The target is a DUF1659 domain-containing protein from a Clostridiales bacterium, possibly a single domain of it: MALEVRPVDTRLQIQFELGEDQNGRKVTRTKTLSRIKNDIADEQLYEMANALVELQSHPVSTVRKIAQFEYVNV

The starting binder is a helical miniprotein of 84 residues: DEEEFEEFIEEIVEKFLKPISKEGMKELYKLLKEDKKEHKKLIEKLEKSPKPKDKKKAKRLKKIVKILSKLIENFERAIEKAFQ

This is the structural model for those sequences.
């Protein structure tokens, strides 16, 4: 019996700043793309993120890759 | 010109298609359509403003909407081809 670590899901998450509310707190919006290829090179994913950022009306705050894995006893 | 614009669009499409799976194409397509819709609403607001800064922003957003429209067309074809 052996343990495997299998990728399940990879997502691109981009956070944008919309400004501030009447109390001075930051207002943000997050756009998430699921079903990113699990073996994607970070450089290529970041190129995609930058292309998306160029099409938005708000400045970007954060770009994240979120990768999820599961343990499987085989 | 129009041919240069089409080549620019193809470069952007490649940047989008390389990282995503076939299933992810539909999600990206929906995101691009929602972005276009939101930008059109913002353009309408900005054009009603007398401020030069708002007019300049509206002009920039119109260029983005043109790009989004072409990207959406390309993704419709890519989805149709991938899921035929």
């Amino acid at each position: 019996m052996a343990l495997e670590v299998r990728p399940v899901d990879t997502r691109l998450q981009i956070q944008f700043e919309l400004g501030e509310d009447q109390n001075g707190r930051k207002v943000t919006r997050t756009k998430t793309l699921s079903r990113i290829k699990n073996d994607i090179a970070d450089e290529q994913l970041y190129e995609m993120a930058n292309a998306l950022v160029e099409l938005q009306s708000h400045p970007v705050s954060t770009v994240r890759k979120i990768a999820q894995f599961e343990y499987v006893n085989v | 010109d129009e041919e240069e614009f089409e080549e620019f669009i193809e470069e952007i499409v490649e940047k989008f298609l390389k990282p995503i799976s076939k299933e992810g194409m539909k999600e990206l397509y929906k995101l691009l359509k929602e972005d276009k819709k939101e930008h059109k609403k913002l353009i309408e607001k900005l054009e009603k403003s007398p401020k030069p800064k708002d007019k300049k922003k509206a002009k920039r957003l119109k260029k983005i909407v043109k790009i989004l429209s072409k990207l959406i067309e390309n993704f419709e074809r890519a989805i149709e081809k991938a899921f035929q």

The site on the target has two parts. A helical face presents the nonpolar Met48, Ala51, Leu52 and Leu55, with a loop from Gln56 to His58 at its end. Beside it, a strand carrying Arg29, Lys31 and Leu33 leads into a loop that includes Ser34 through Lys37. All structures and outcomes here are computer predictions, untested by experiment.

## Step 1: Phe16 and Glu27

The binder's Phe16, in helix 1, rests against the target's Met48, Ala51, Leu52 and Leu55. Its Glu27, in helix 2, lies on Leu33 and hydrogen-bonds to Ser34. What does F16N+E27K do?

Predicted affinity decreases sharply, and the binder has no reliable placement. A small polar amide is probably poor cover for a nonpolar face, though the charge reversal may share the blame.

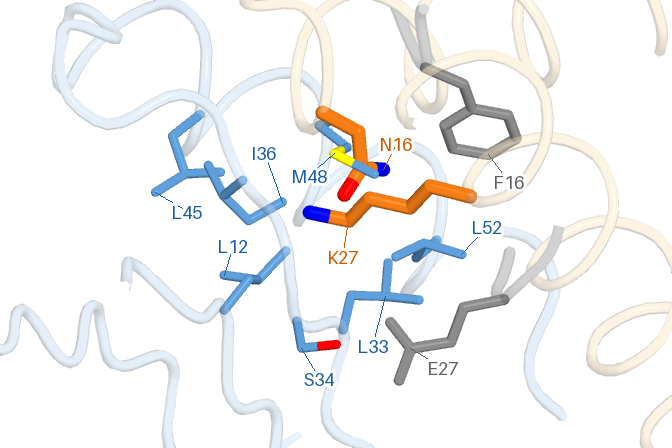
F16N+E27K is laid onto the earlier pose near the target's Leu33, Ser34, Met48 and Leu52, with old side chains gray, new ones orange and target residues blue. Dashes in these pictures mark polar contacts in a single prediction; a bond that most other predictions lack is treated as absent in the text.

## Step 2: His39 and Leu68

The binder's His39 hydrogen-bonds to the backbone of the target's Leu55 and touches Gln56 and Ser57, while Leu68 in helix 3 leans on Leu55. How does H39Y+L68N fare?

There is a large decrease in predicted affinity, with no dependable pose to inspect. Tyrosine may be too bulky, or asparagine too polar beside Leu55.

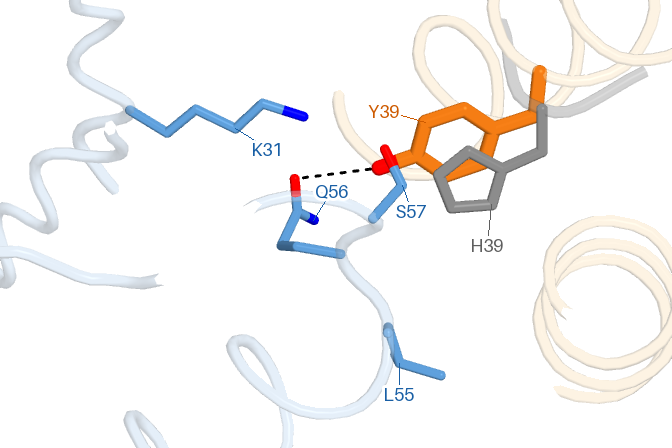
H39Y is shown with the target's Leu55, Gln56 and Ser57.

## Step 3: Ile20

Ile20, in the loop after the binder's first helix, touches the target's Met48. What happens with the larger side chain of I20F?

Predicted affinity decreases steeply. The ring reaches Leu33 and Ile36 as well as Met48, but the binder's Pro19 leaves Leu45, and Glu27 trades its packing on Leu33 and Ser34 for a salt bridge with Arg35. The ring seems to fit only by displacing its neighbors.

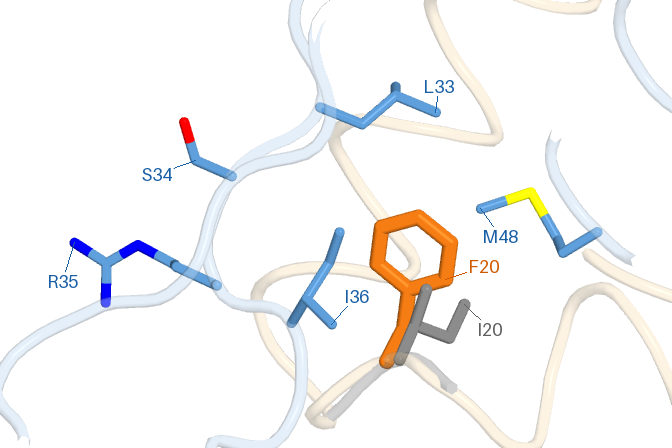
I20F is shown with the target's Leu33, Ile36 and Met48.

## Step 4: Lys18 and Leu28

The binder's Lys18 makes a backbone hydrogen bond with the target's Lys37, and Leu28 sits against Leu33. Where does K18E+L28N lead?

It leads to a large decrease in predicted affinity. Glu18 only grazes Lys37, while Asn28 stays on Leu33 and bonds to the Ser34 backbone. The binder's Phe16 slips off Ala51 and Leu55, and Pro19 off Leu45. Either substitution could be loosening the nonpolar packing.

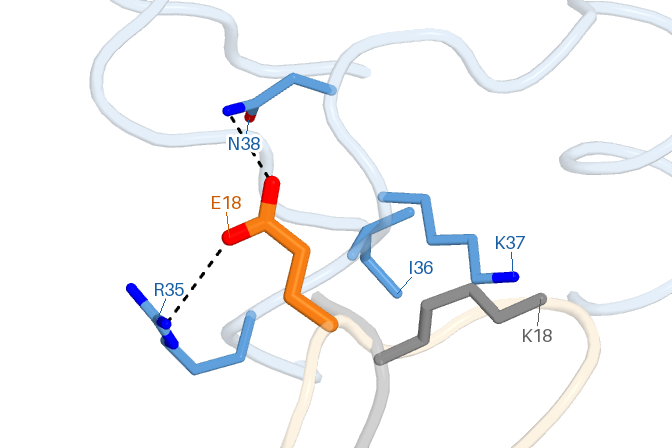
K18E is shown near the target's Arg35 and Lys37, with the old binder laid onto the new pose.

## Step 5: Leu17 and Glu38

The binder's Leu17 hardly meets the target's Lys37, and Glu38 forms a salt bridge with Arg29. What follows from L17E+E38V?

Predicted affinity decreases greatly, and no trustworthy pose emerges. Valine cannot keep the salt bridge, and a charge at position 17 might disturb the binder's own fold. The two effects cannot be separated.

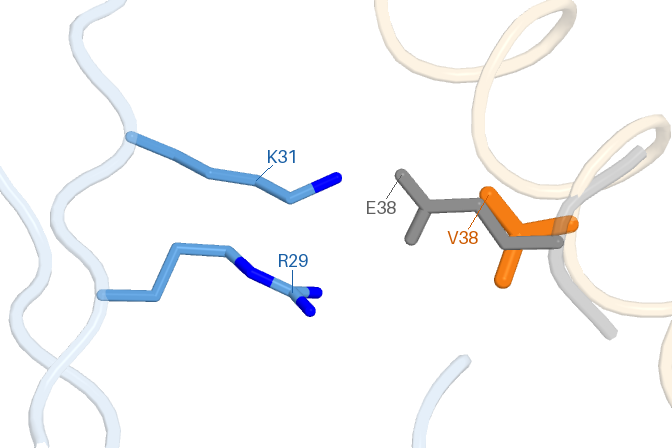
E38V is shown with the target's Arg29 and Lys31.

## Step 6: Pro19

Pro19, at the end of the binder's first helix, shares a backbone hydrogen bond with the target's Lys37 and touches Ile40, Leu45 and Met48. What comes of P19A?

Predicted affinity increases, and this design becomes the running best. Ala19 keeps all those partners except Leu45. The binder's Leu17 gains a backbone hydrogen bond with Lys37 and Lys15 reaches Glu47, although Phe16 leaves Leu55. Removing proline's rigid ring plausibly lets this stretch of backbone settle against the target's loop.

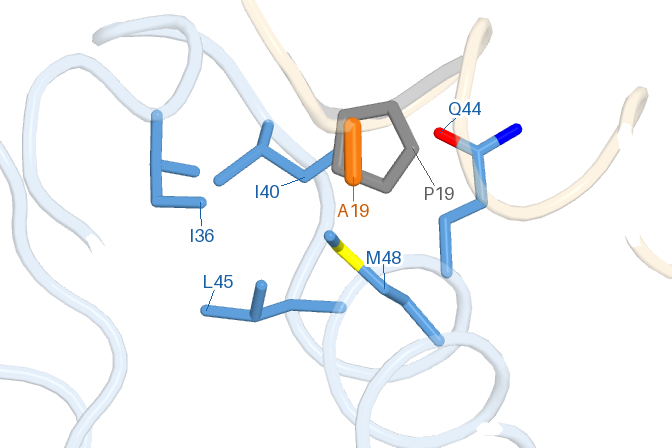
P19A is shown with the target's Ile40, Leu45 and Met48.

## Step 7: His39

The binder's His39 still bonds to the target's Leu55 backbone and touches Gln56 and Ser57. Does H39N make a difference?

Predicted affinity holds steady, so the running best stays. Asn39 keeps the hydrogen bond without the ring's packing, and the binder's Asp35 loses its bond to Gln56. Asparagine apparently supplies enough of what histidine offers.

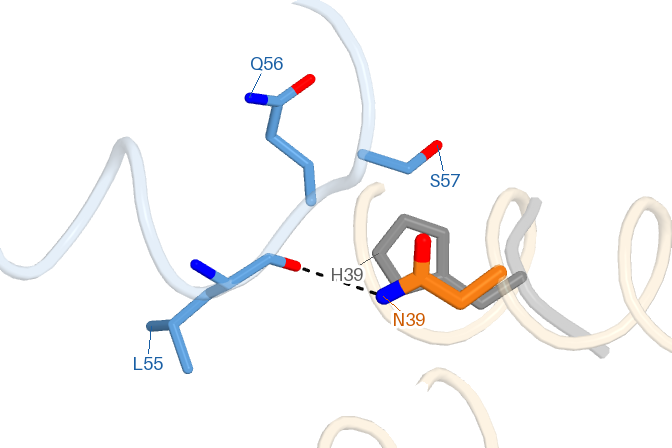
H39N is shown with the target's Leu55, Gln56 and Ser57.

## Step 8: Leu31

Leu31, in the binder's second helix, lies against the target's Leu33. How does the interface take L31F?

Predicted affinity is about the same, and the substitution is not kept. Phe31 spans Lys31, Leu33 and Leu52, but the binder's Glu27 loses Leu33 and its bond to the Ser34 backbone. Gains and losses may cancel.

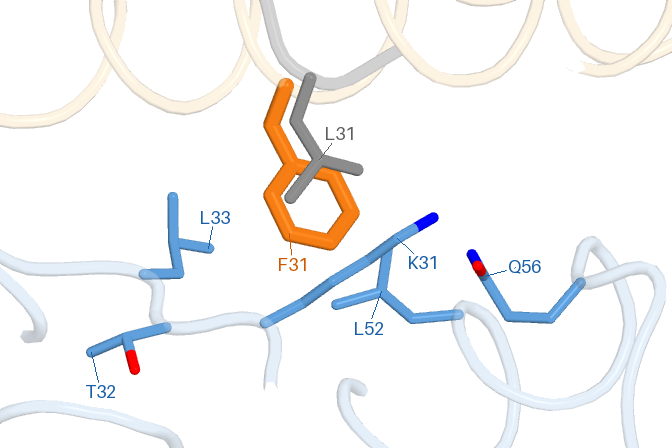
L31F is shown with the target's Lys31, Leu33 and Leu52.

## Step 9: Glu34

The binder's Glu34, also in helix 2, has no lasting contact with the target. What does shortening it with E34D do?

Predicted affinity barely moves, and Glu34 stays. Aspartate keeps the charge and likewise finds no partner, which probably explains the indifference.

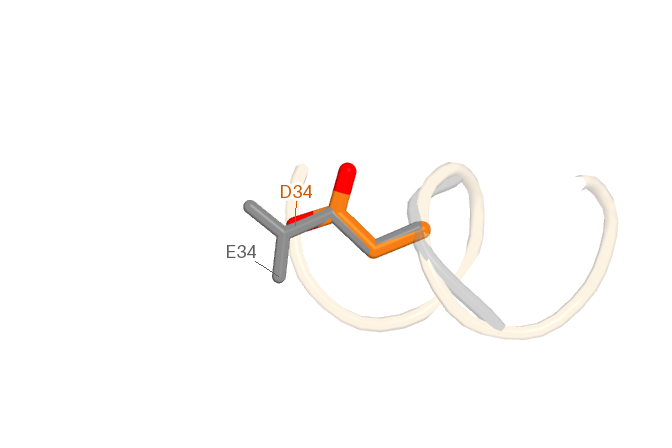
E34D is shown, with no target residue near enough to draw.

## Step 10: Ile64

Ile64, in the binder's third helix, rests on the target's Leu55. Does the different branching of I64L matter?

No real change in predicted affinity follows, and Ile64 remains. Leucine makes the same contact, suggesting that either aliphatic shape serves.

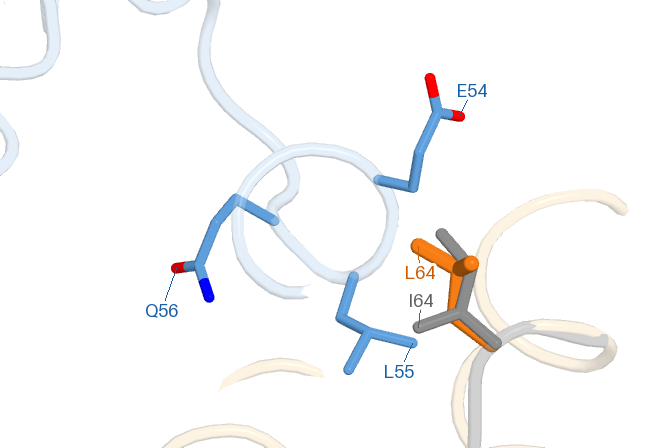
I64L is shown with the target's Glu54, Leu55 and Gln56.

## Step 11: Phe16 and Lys57

In the running best, Phe16 covers the target's Met48 and Leu52, while Lys57 in helix 3 only brushes Ser57. What is the effect of F16V+K57R?

Predicted affinity decreases, and the pair is dropped. Arg57 bonds to the Ser57 backbone, but Val16 reaches only Met48, and the binder's Leu28 shifts from Met48 to Leu52. Valine may be too short to replace the ring, though it is not tested alone.

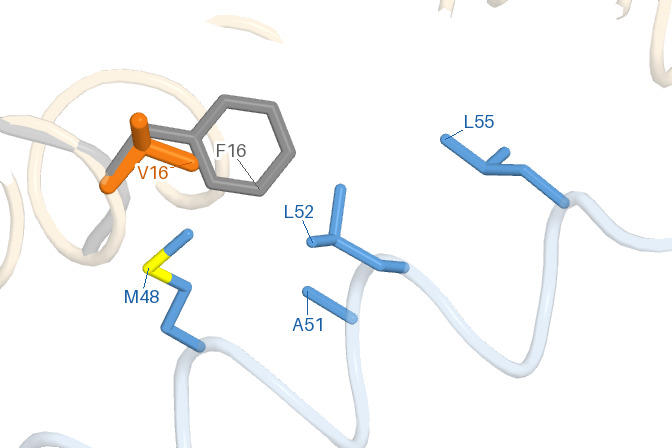
F16V is shown with the target's Met48, Ala51, Leu52 and Leu55.

## Step 12: Leu31 and Lys51

The binder's Leu31 touches the target's Leu33, and Lys51, in a binder loop, has no regular partner. What about L31F+K51S?

Predicted affinity stays level, leaving the running best in place. Phe31 meets Lys31 and Leu52, and Ser51 stays clear of the target. The binder's Glu27 loses Leu33 and its hydrogen bonds to Ser34, so the ring again seems to exchange one set of contacts for another.

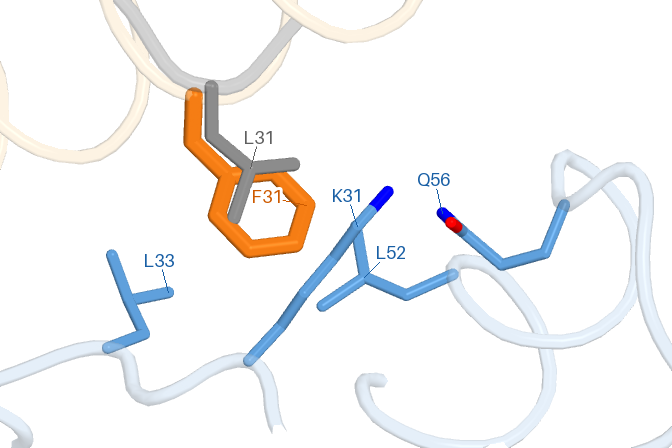
L31F is shown with the target's Lys31, Leu33, Leu52 and Gln56.

## Step 13: Phe16 and Asp35

The binder's Phe16 lies on Met48 and Leu52. Its Asp35, in helix 2, forms a salt bridge with the target's Lys31 and a hydrogen bond with Gln56. How does F16V+D35T turn out?

The result is a decrease in predicted affinity. Val16 again holds only Met48, Thr35 just skims Leu55 and Gln56, and the binder's Lys18 loses its bond to Lys37. Valine is common to this step and step 11, which points toward the missing ring without proving it responsible.

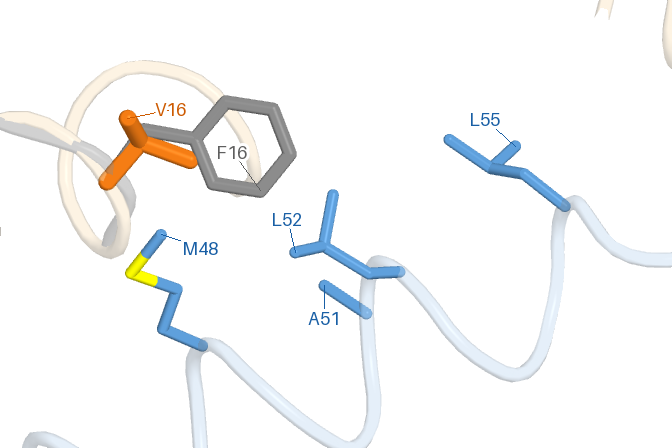
F16V is shown beside the target's Met48 and Leu52.

## Step 14: Asp35 and His39

The binder's Asp35 engages the target's Lys31 and Gln56, and one helical turn away His39 meets Leu55, Gln56 and Ser57. What does D35T+H39N bring?

Predicted affinity increases, and both substitutions join P19A in the running best. Thr35 makes only glancing contacts, and Asn39 keeps the bond to the Leu55 backbone. The binder's Glu38 now bridges to Lys31 as well as Arg29, and Ile20 reaches Leu33, while Ile67 leaves Leu55.

Since H39N alone changes little, the gain probably needs Thr35, by itself or with Asn39. Glu38 may make up for the lost salt bridge, but the contacts do not fully explain the gain.

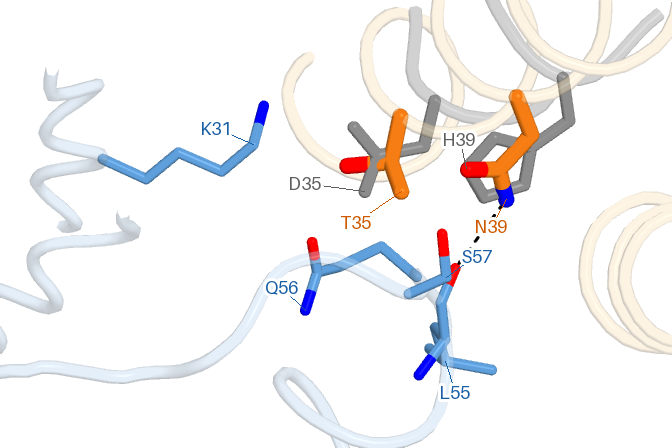
D35T+H39N is shown with the target's Lys31, Leu55, Gln56 and Ser57.

## Step 15: Ile64

The binder's Ile64 still sits on the target's Leu55. How does I64L behave in this new setting?

Predicted affinity is essentially unchanged, so isoleucine stays. Leu64 adds contact with Gln56 while the binder's Leu61 loses Ser57, seemingly an even trade.

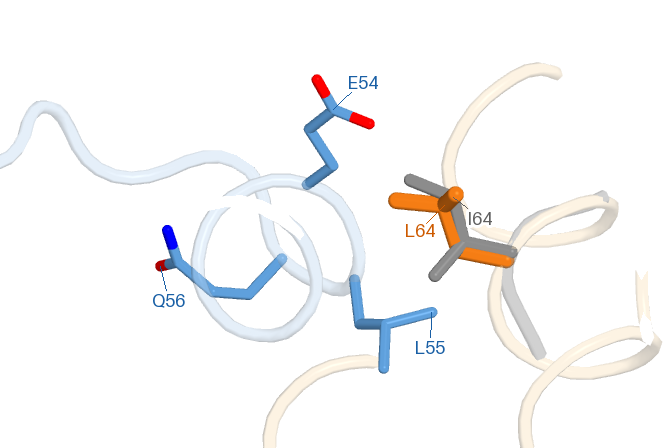
I64L is shown beside the target's Leu55 and Gln56.

## Step 16: Lys57 and Lys70

In the binder's third helix, Lys57 scarcely reaches the target's Ser57, and Lys70 has no stable contact. What does K57R+K70R change?

It leaves predicted affinity about where it is, and neither substitution is kept. Arg57 hydrogen-bonds to Ser57 and His58, while Arg70 finds no partner. Bonds at an exposed edge compete with water and may be worth little. This also makes Val16 the likelier cause of the decrease in step 11.

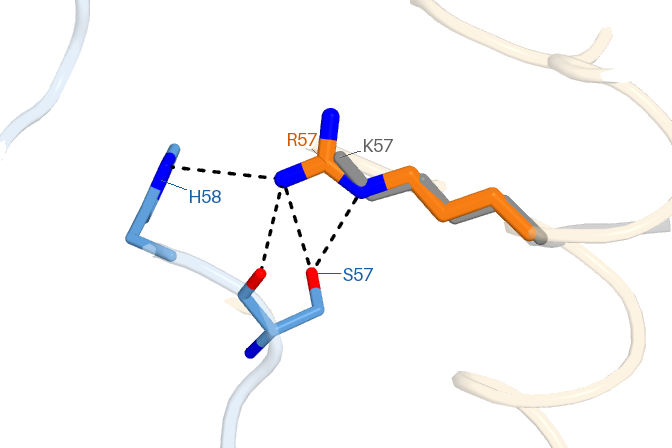
K57R is shown with the target's Ser57 and His58.

## Step 17: Glu27

The binder's Glu27 lies on the target's Leu33 and Ser34, bonding to both the backbone and side chain of the serine. What is the result of E27T?

Predicted affinity shows no clear shift, and Glu27 stays. Thr27 keeps only Leu33, so the bonds to Ser34 appear dispensable.

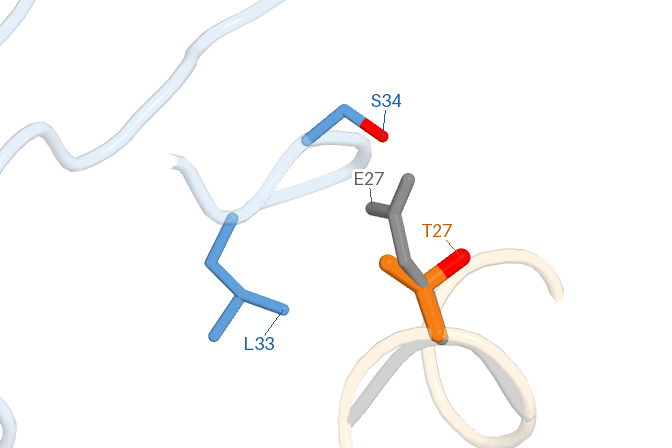
E27T is shown with the target's Leu33 and Ser34.

## Step 18: Ser21 and Ile64

Ser21, in the loop after the binder's first helix, bonds to the target's Arg35 backbone through both its backbone and its hydroxyl. Ile64 rests on Leu55. What does S21R+I64L do?

Once more predicted affinity is similar, and the pair is not kept. Arg21 retains the bond between backbones and lies along Arg35, Ile36 and Lys37, while Leu64 touches Leu55 and Gln56. The binder's Ala19 leaves Ile40, and Ile20 swaps Leu33 and Ile36 for Met48. The backbone bond, which either residue can make, may be what counts at position 21.

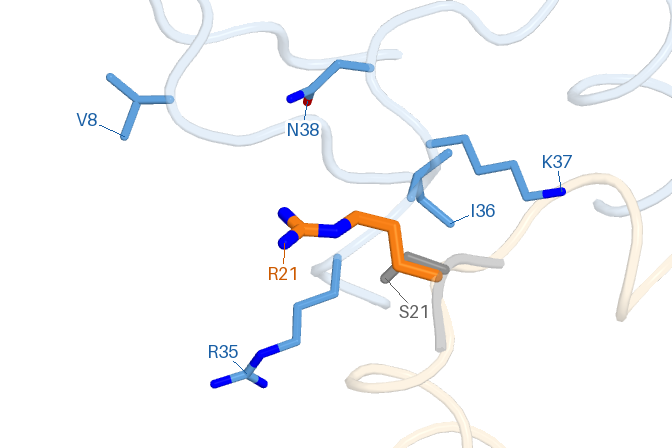
S21R is shown with the target's Arg35, Ile36 and Lys37.

## What this target wants

The best design overall comes from step 14 and carries P19A+D35T+H39N. Its interface is confidently modelled, and its predicted affinity is higher than that of the start.

Its sequence is: DEEEFEEFIEEIVEKFLKAISKEGMKELYKLLKETKKENKKLIEKLEKSPKPKDKKKAKRLKKIVKILSKLIENFERAIEKAFQ

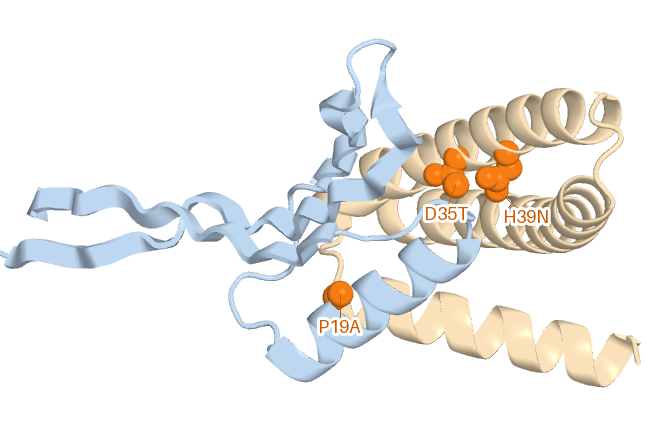
The whole final complex shows the target in pale blue, the binder in pale orange and the substituted side chains as orange spheres.

The predictions favor nonpolar cover for the target's helical face and Leu33. In the binder, that means a large ring at position 16 over Met48, Ala51 and Leu52, isoleucine at 20 and leucine at 28 against Leu33, and aliphatic side chains at 64, 68 and 71 around Leu55.

They also favor a close backbone fit from binder positions 17 to 21 against the target's Arg35 and Lys37, with alanine preferred to proline at 19. On helix 2, the favored arrangement has Glu38 facing Arg29 and Lys31, and Thr35 paired with Asn39, which bonds to the Leu55 backbone.

The clearest thing to avoid is phenylalanine at 20. Smaller residues at 16, asparagine at 28 or 68, and valine at 38 also accompany decreases in predicted affinity, though each is tested only with another substitution. Extra contacts from positions 21, 31 and 57 bring no predicted gain.